Side-chain swaps in a minibinder against holo-[acyl-carrier-protein] synthase

The target was holo-[acyl-carrier-protein] synthase from Phycisphaerae.

Target sequence: MIKLLNGIDLVEISRIKDMLEKHGEHFRRRVFTETEIKLAGDNRKTPEKLAGRFAAKEAVFKLLGTGLRGGMSWKDVETDADSLGRPVVNLYGQTAVRADQMRLTSISLSISHTSQIAAAYAVAGIEI

Starting binder sequence: EEIDKLDWPLDEEEKSLFRVFMKEYKPGGLTPEELDQALDDFIFYFFKVPEPNPSSIKKFLIR

Predicted starting complex, target first:
Amino acid sequence: MIKLLNGIDLVEISRIKDMLEKHGEHFRRRVFTETEIKLAGDNRKTPEKLAGRFAAKEAVFKLLGTGLRGGMSWKDVETDADSLGRPVVNLYGQTAVRADQMRLTSISLSISHTSQIAAAYAVAGIEI
Amino acid sequence: EEIDKLDWPLDEEEKSLFRVFMKEYKPGGLTPEELDQALDDFIFYFFKVPEPNPSSIKKFLIR
Repeated sequence: MIKLLNGIDLVEISRIKDMLEKHGEHFRRRVFTETEIKLAGDNRKTPEKLAGRFAAKEAVFKLLGTGLRGGMSWKDVETDADSLGRPVVNLYGQTAVRADQMRLTSISLSISHTSQIAAAYAVAGIEI
Repeated sequence: EEIDKLDWPLDEEEKSLFRVFMKEYKPGGLTPEELDQALDDFIFYFFKVPEPNPSSIKKFLIR
């Protein structure tokens, strides 16, 4: 029997823009992996691409049941892209350990945005 | 001040809020590892709270 776990998060794109303007490279390097930084580029679309990946990190933490003080590490959750440009979630560190302990399936991720908000939805299964 | 050693340059308004955040986060002080984690949670707070201020810090951390 499979139980589904999920997480969803919404991020205001303007907040990402504010962080990029105020903290620039420090923000990028603190929160995003090299892969995520390269995929987001450096153009007018960068804030929404980074907002989507930030929302994905939070959605995955909610799926795993980690809280605000649960030892979050932003780079533990990486949203890469496959050959068709679809999001792929890679887990590292203690986040990967937790997923293994739960016997979690691979995580399925969807990201979407408006001009104002990025949303990420993550779902995975566990055997019960 | 220990927050000046972070690899994230906070401005003076952010430092003022982060000092309040740290006190609510763990009264009595933070180790260097706990300080680094508190910074990550502080970044999260800024993304989720529309008006950062001392009252919203307390509310955010209780949840």

All structures were computer models, and every effect on binding was predicted from them rather than measured.

1. With Q37->Y + F44->P + F60->W, the modelled complex seemed about as tightly bound as the start, which remained the baseline. Binder positions 37 and 60 lost their steady contacts. In helix 2, F44 had lain against target E58, L68, M72 and W74, whereas proline reached F54 and W74, and binder I43 gained contact with target F27 and R30. Proline usually strains a helix, so the new packing may have offset several costs.

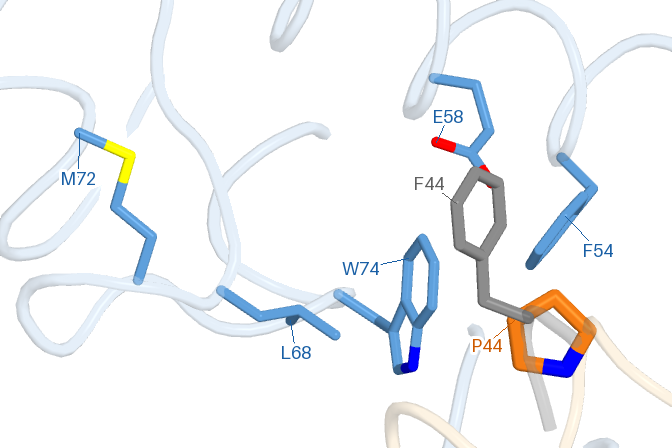
F44->P beside target F54, E58, L68, M72 and W74, with the old side chain gray, the new one orange and target residues blue. Only one of the repeated predictions is pictured each time, with dashes for its possible hydrogen bonds; the text follows the consensus of the predictions, so the two can differ.

2. The D41->I mutant gained predicted affinity and became the baseline. The aspartate in helix 2 had touched target L68, while isoleucine met both L68 and R69. A hydrocarbon side chain probably suited the leucine and the arginine's nonpolar stem better than a carboxylate, which is costly to withdraw from water. Elsewhere, binder F44 reached target F54, and binder D7 lost its backbone hydrogen bond to target H26.

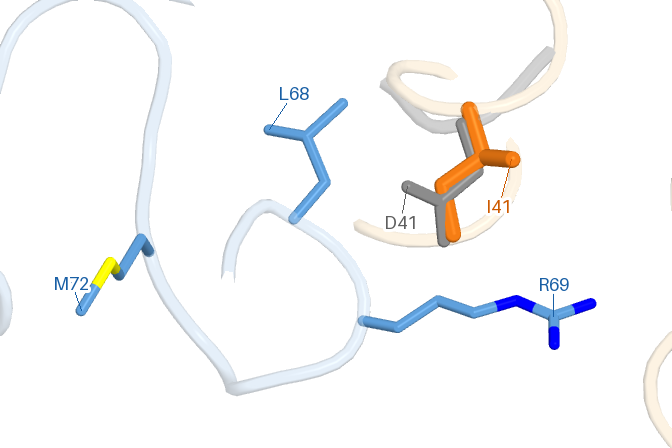
D41->I with target L68, R69 and M72.

3. Our calculations indicated that E14->A + F47->Y strongly disfavored complex formation. Alanine in helix 1 gave up a salt bridge to target K22 and a hydrogen bond to H23. In helix 2, F47 had nestled among target R15, I16, M19, F27 and F54. Tyrosine kept only the M19 packing, though it hydrogen-bonded to H23 and, through its backbone, to R15. Either swap could have been responsible.

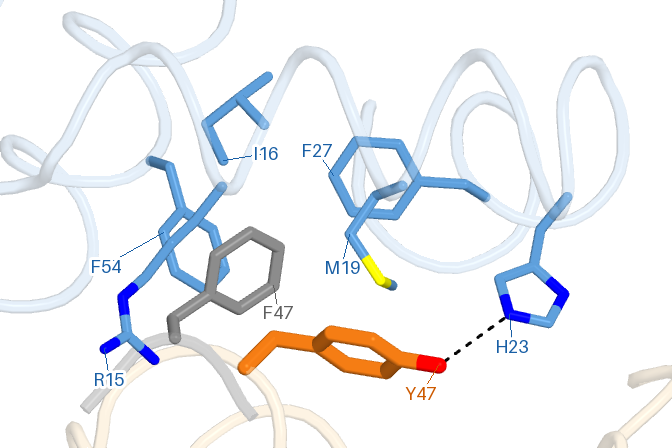
F47->Y among target R15, I16, M19, H23, F27 and F54.

4. Predicted binding, given Q37->W + L39->D + D40->M, dropped sharply, and the mutant could not be placed reliably on the target. In the baseline's helix 2, Q37 had hydrogen-bonded to the backbone of target L68 and R69, L39 had leaned on target R30, and D40 had formed a salt bridge with that arginine. Disturbing the support around R30 was a plausible cause, but the swaps were not separated.

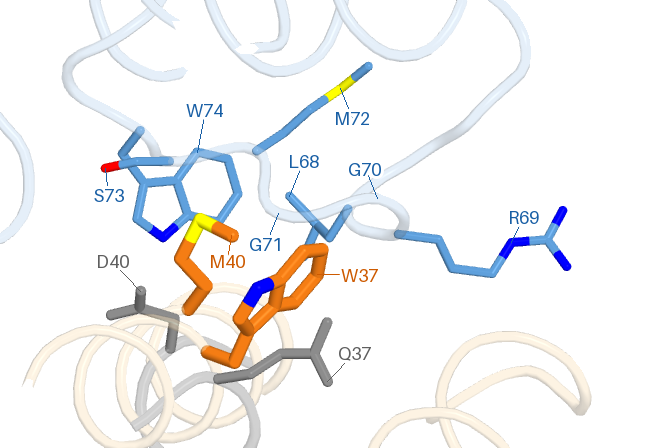
Q37->W and D40->M beside the target stretch from L68 to W74.

5. Against the baseline, the D11->Q mutant lost heavily on computed affinity. The binder's loop aspartate had paired with target K22, and no dependable bound arrangement emerged with glutamine. An amide can hydrogen-bond but carries no charge, which suggested that this salt bridge helped to position the binder.

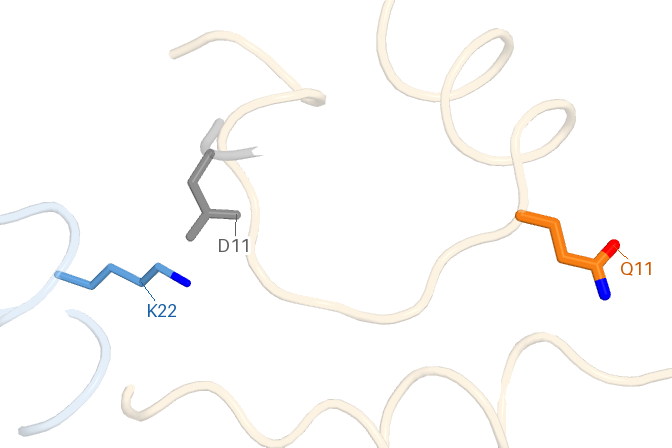
D11->Q near target K22, with the mutant laid onto the baseline's pose.

6. The D40->W form was predicted to grip the target far less tightly, and its placement was uncertain. Binder D40 had combined its salt bridge to target R30 with packing against L68 and W74 and a hydrogen bond to W74. A bulky, neutral indole could not replace the charge pair and may also have crowded the site.

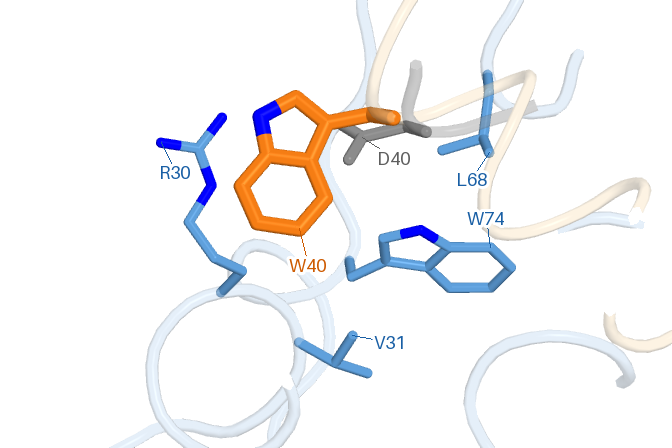
D40->W with target R30, V31, L68 and W74.

7. With W8->F + F47->I, the modelled complex seemed much more tightly bound, and both swaps joined D41->I in the baseline. The binder's loop residue F8 kept target H23, H26, F27 and R30 but let go of M19. Binder I47 kept target I16, M19, F27 and F54 but no longer lay against R15. The smaller side chains may have fitted this largely nonpolar surface more comfortably, although the contacts alone did not explain the gain or assign it to either swap.

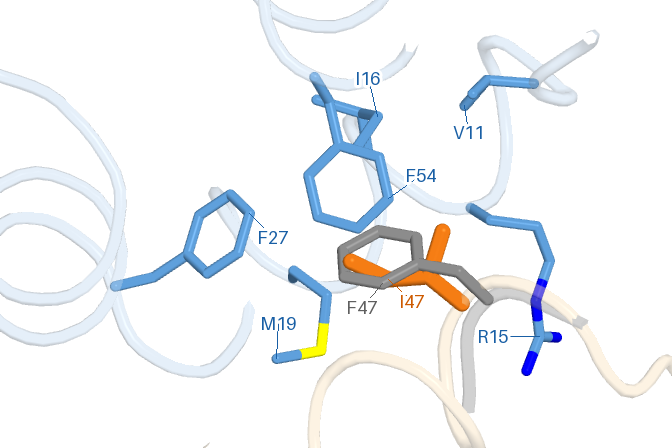
F47->I among target V11, R15, I16, M19, F27 and F54.

8. The F46->Q mutant roughly kept its predicted affinity and was not carried forward. With either residue, this helix 2 position hydrogen-bonded to target R15 through its backbone. That probably explained why exchanging an aromatic ring for a polar amide mattered so little.

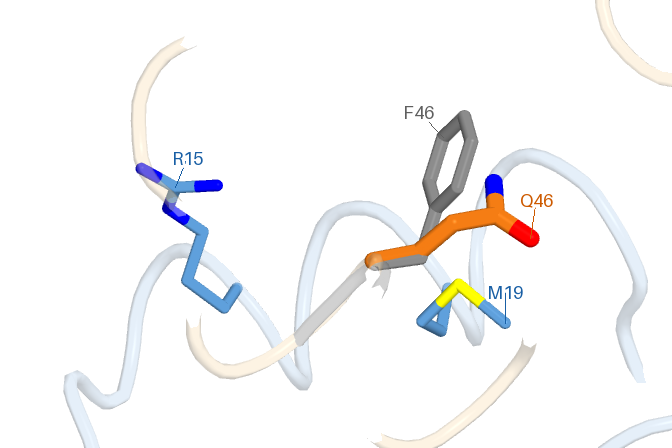
F46->Q beside target R15 and M19.

9. Our calculations indicated that P9->R + E14->D + I43->V weighed heavily against complex formation. Yet binder R9 preserved the contacts with target H23 and H26, and D14 those with K22 and H23. Binder V43 rested on target F27, which I43 had only grazed along with M19, R30 and V31. Farther away, binder I41 and L61 lost hold of target R69. These modest changes did not readily explain so large a loss.

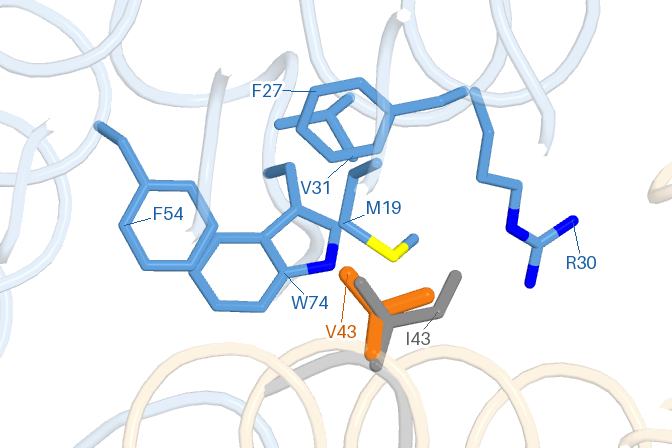
I43->V with target M19, F27, R30, V31, F54 and W74.

10. Expected binding, given I47->E + R63->E, fell steeply, leaving no trustworthy model of the complex. The binder's terminal R63 had merely brushed target R69, whereas I47 had sat among target I16, M19, F27 and F54. Putting a charge into that hydrophobic cluster seemed the likelier cause, though it was not tested alone.

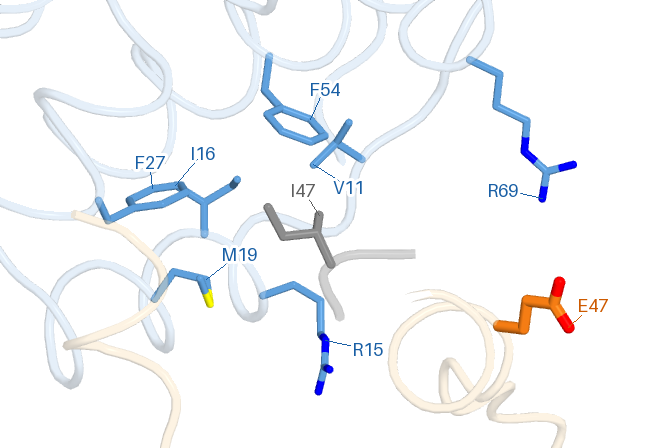
I47->E laid onto the baseline's pose, with target residues including I16, M19, F27 and F54.

11. Against the baseline, the I41->F + F44->K + F60->D mutant lost on predicted affinity. Binder F41 still covered target L68 and R69, and D60 made no lasting contact. Binder K44 formed a salt bridge with target E58 and stayed against W74 but left F54, while binder Q37 lost its hydrogen bond to the target's L68 backbone. The new charge pair may not have repaid the cost of partly burying a lysine, but the other swaps could also have contributed.

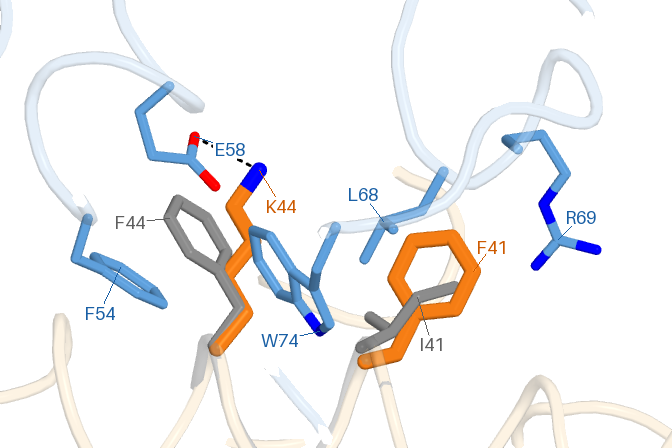
F44->K and I41->F with target F54, E58, L68, R69 and W74.

12. The P9->S + K48->I form gripped the target less tightly in the calculations. Serine reproduced proline's contacts with target H23 and H26. At the end of helix 2, however, isoleucine gave up lysine's salt bridge to target D9 and its hydrogen bond to the backbone of target L10. That loss probably outweighed a new backbone hydrogen bond from binder I47 to target R15.

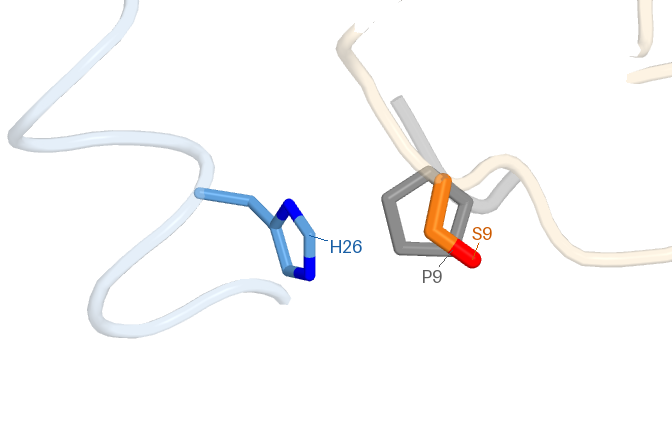
P9->S beside target H26.

13. With E14->Q, the modelled complex seemed far more loosely bound. Glutamine is nearly the size of glutamate, yet it held neither target K22 nor H23. Packing also shifted elsewhere: binder F8 left target R30 as D36 settled against it, and binder I41 left target R69. This single swap pointed to the charge of binder E14 as an anchor for the wider interface.

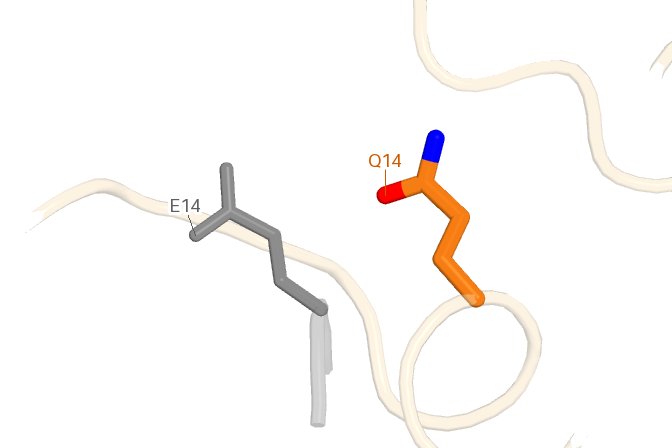
E14->Q with the baseline binder laid onto the mutant's pose, and no target residue close enough to be drawn.

14. The Q37->D + I47->Y mutant lost much of its predicted affinity. Aspartate, lacking glutamine's reach and its hydrogen-bond donor, abandoned the backbone of target L68 and R69. Tyrosine touched all of isoleucine's target partners and R15 as well, but may have brought too much bulk or polarity. Both mutants with Y47 fared badly, although each carried another suspect swap.

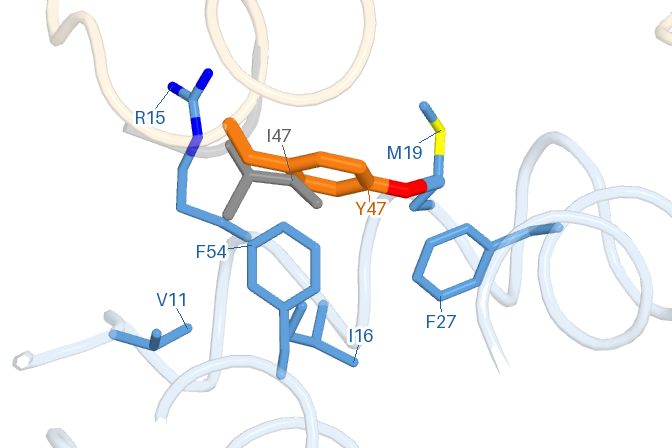
I47->Y among target V11, R15, I16, M19, F27 and F54.

15. Our calculations indicated that L39->M + F46->A was about neutral toward complex formation, so the baseline stood. Methionine took over leucine's packing against target R30. Alanine retained only a glancing contact with target R15, while binder I43 settled against target M19 and R30. Position 39 apparently accepted another flexible nonpolar residue, and the ring at 46 again seemed dispensable.

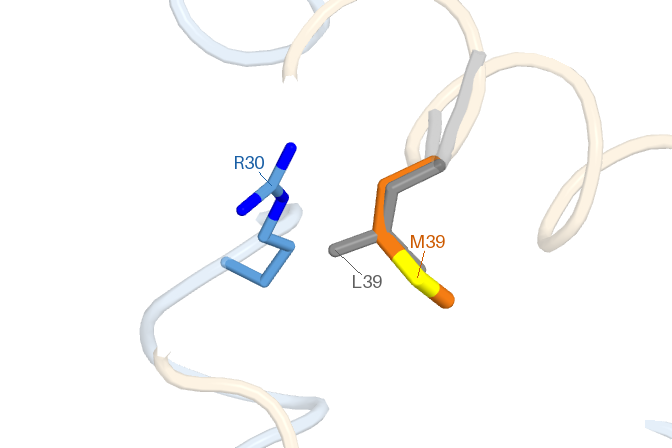
L39->M beside target R30.

16. Computed binding, given E14->L + V49->A + L61->S, dropped a long way. Leucine touched target H23 but lost the hydrogen bond to it and the salt bridge to K22. Binder A49 preserved the backbone hydrogen bond to target R15, whereas S61 in helix 3 lost the one to target R69. The result agreed with a need for glutamate at 14 without isolating it.

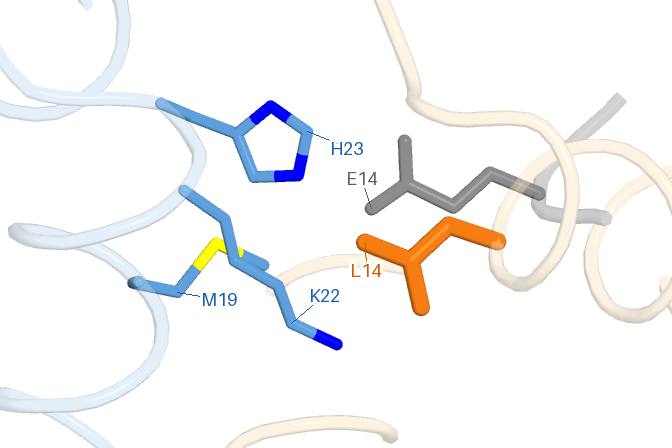
E14->L with target M19, K22 and H23.

17. Against the baseline, the D40->W + I47->L mutant lost by a wide margin on predicted affinity. Leucine retained isoleucine's hydrophobic partners and added target R15. Tryptophan lay against target L68, S73 and W74, but the salt bridge to R30 was gone. Since D40->W alone had been very damaging in an earlier baseline, it was the probable cause here too.

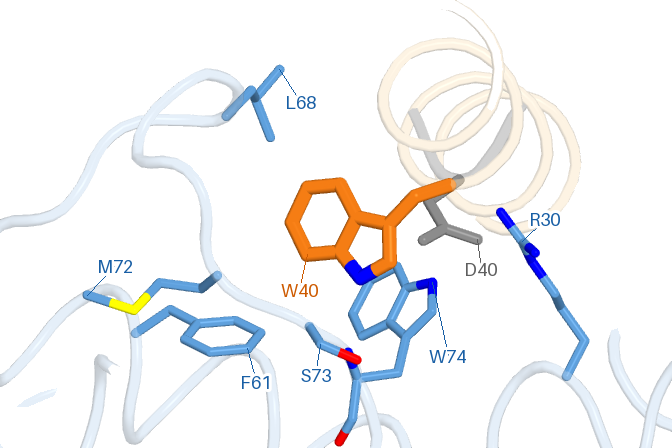
D40->W with target R30, F61, L68, M72, S73 and W74.

18. The D36->E + F44->A + F46->L form was predicted to grip the target more tightly and became the baseline. Binder E36 maintained the salt bridge and backbone hydrogen bond to target R30. Binder A44 kept target W74 while releasing F54 and E58, L46 only skimmed target R15 and M19, and binder P50 gained a backbone hydrogen bond to R15. Less bulk may have let helix 2 seat better, but no single swap could be credited.

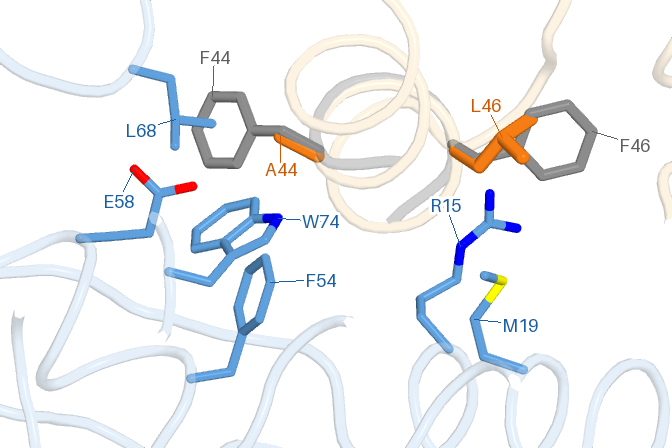
F44->A and F46->L with target R15, M19, F54, E58, L68 and W74.

This last mutant was the best design overall, with a confidently modelled interface and far better predicted binding than the start. It carried W8->F + D36->E + D41->I + F44->A + F46->L + F47->I.

Final binder sequence: EEIDKLDFPLDEEEKSLFRVFMKEYKPGGLTPEELEQALDIFIAYLIKVPEPNPSSIKKFLIR

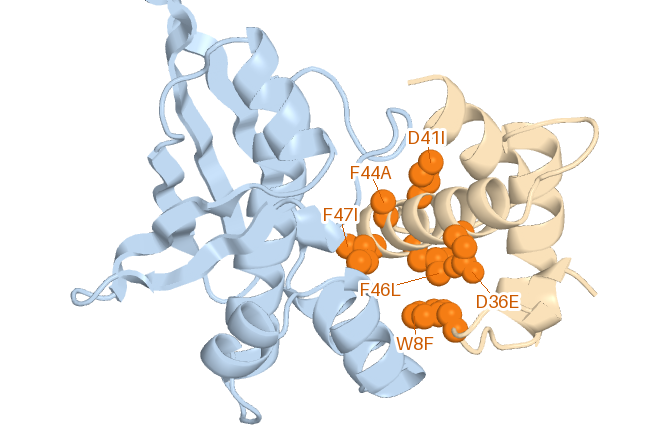
The final complex, with the target pale blue, the binder pale orange and side chains that differ from the start as orange spheres.

For this target, the predictions favored a nonpolar core of moderate bulk. Binder I47 lay among target I16, M19, F27 and F54, and binder F8 against target H23, H26, F27 and R30, and together they outperformed larger aromatic residues. At binder position 41, isoleucine was preferred to aspartate against target L68 and R69. Alanine sufficed at 44, beside target W74, and position 46 tolerated varied side chains.

Around that core, the predictions favored complementary charges: binder D11 and E14 for target K22, binder D40 and an acid at 36 for target R30, and binder K48 for target D9. The best design also kept a nonpolar residue at 39, a hydrogen bond from Q37 to the target's backbone, and bonds from its own backbone to target R15 and R69. The clearest swaps to avoid were those that removed the acids at 11, 14 or 40. On the weaker evidence of combined swaps, the predictions also disfavored glutamate or tyrosine at 47, lysine at 44 and loss of the lysine at 48.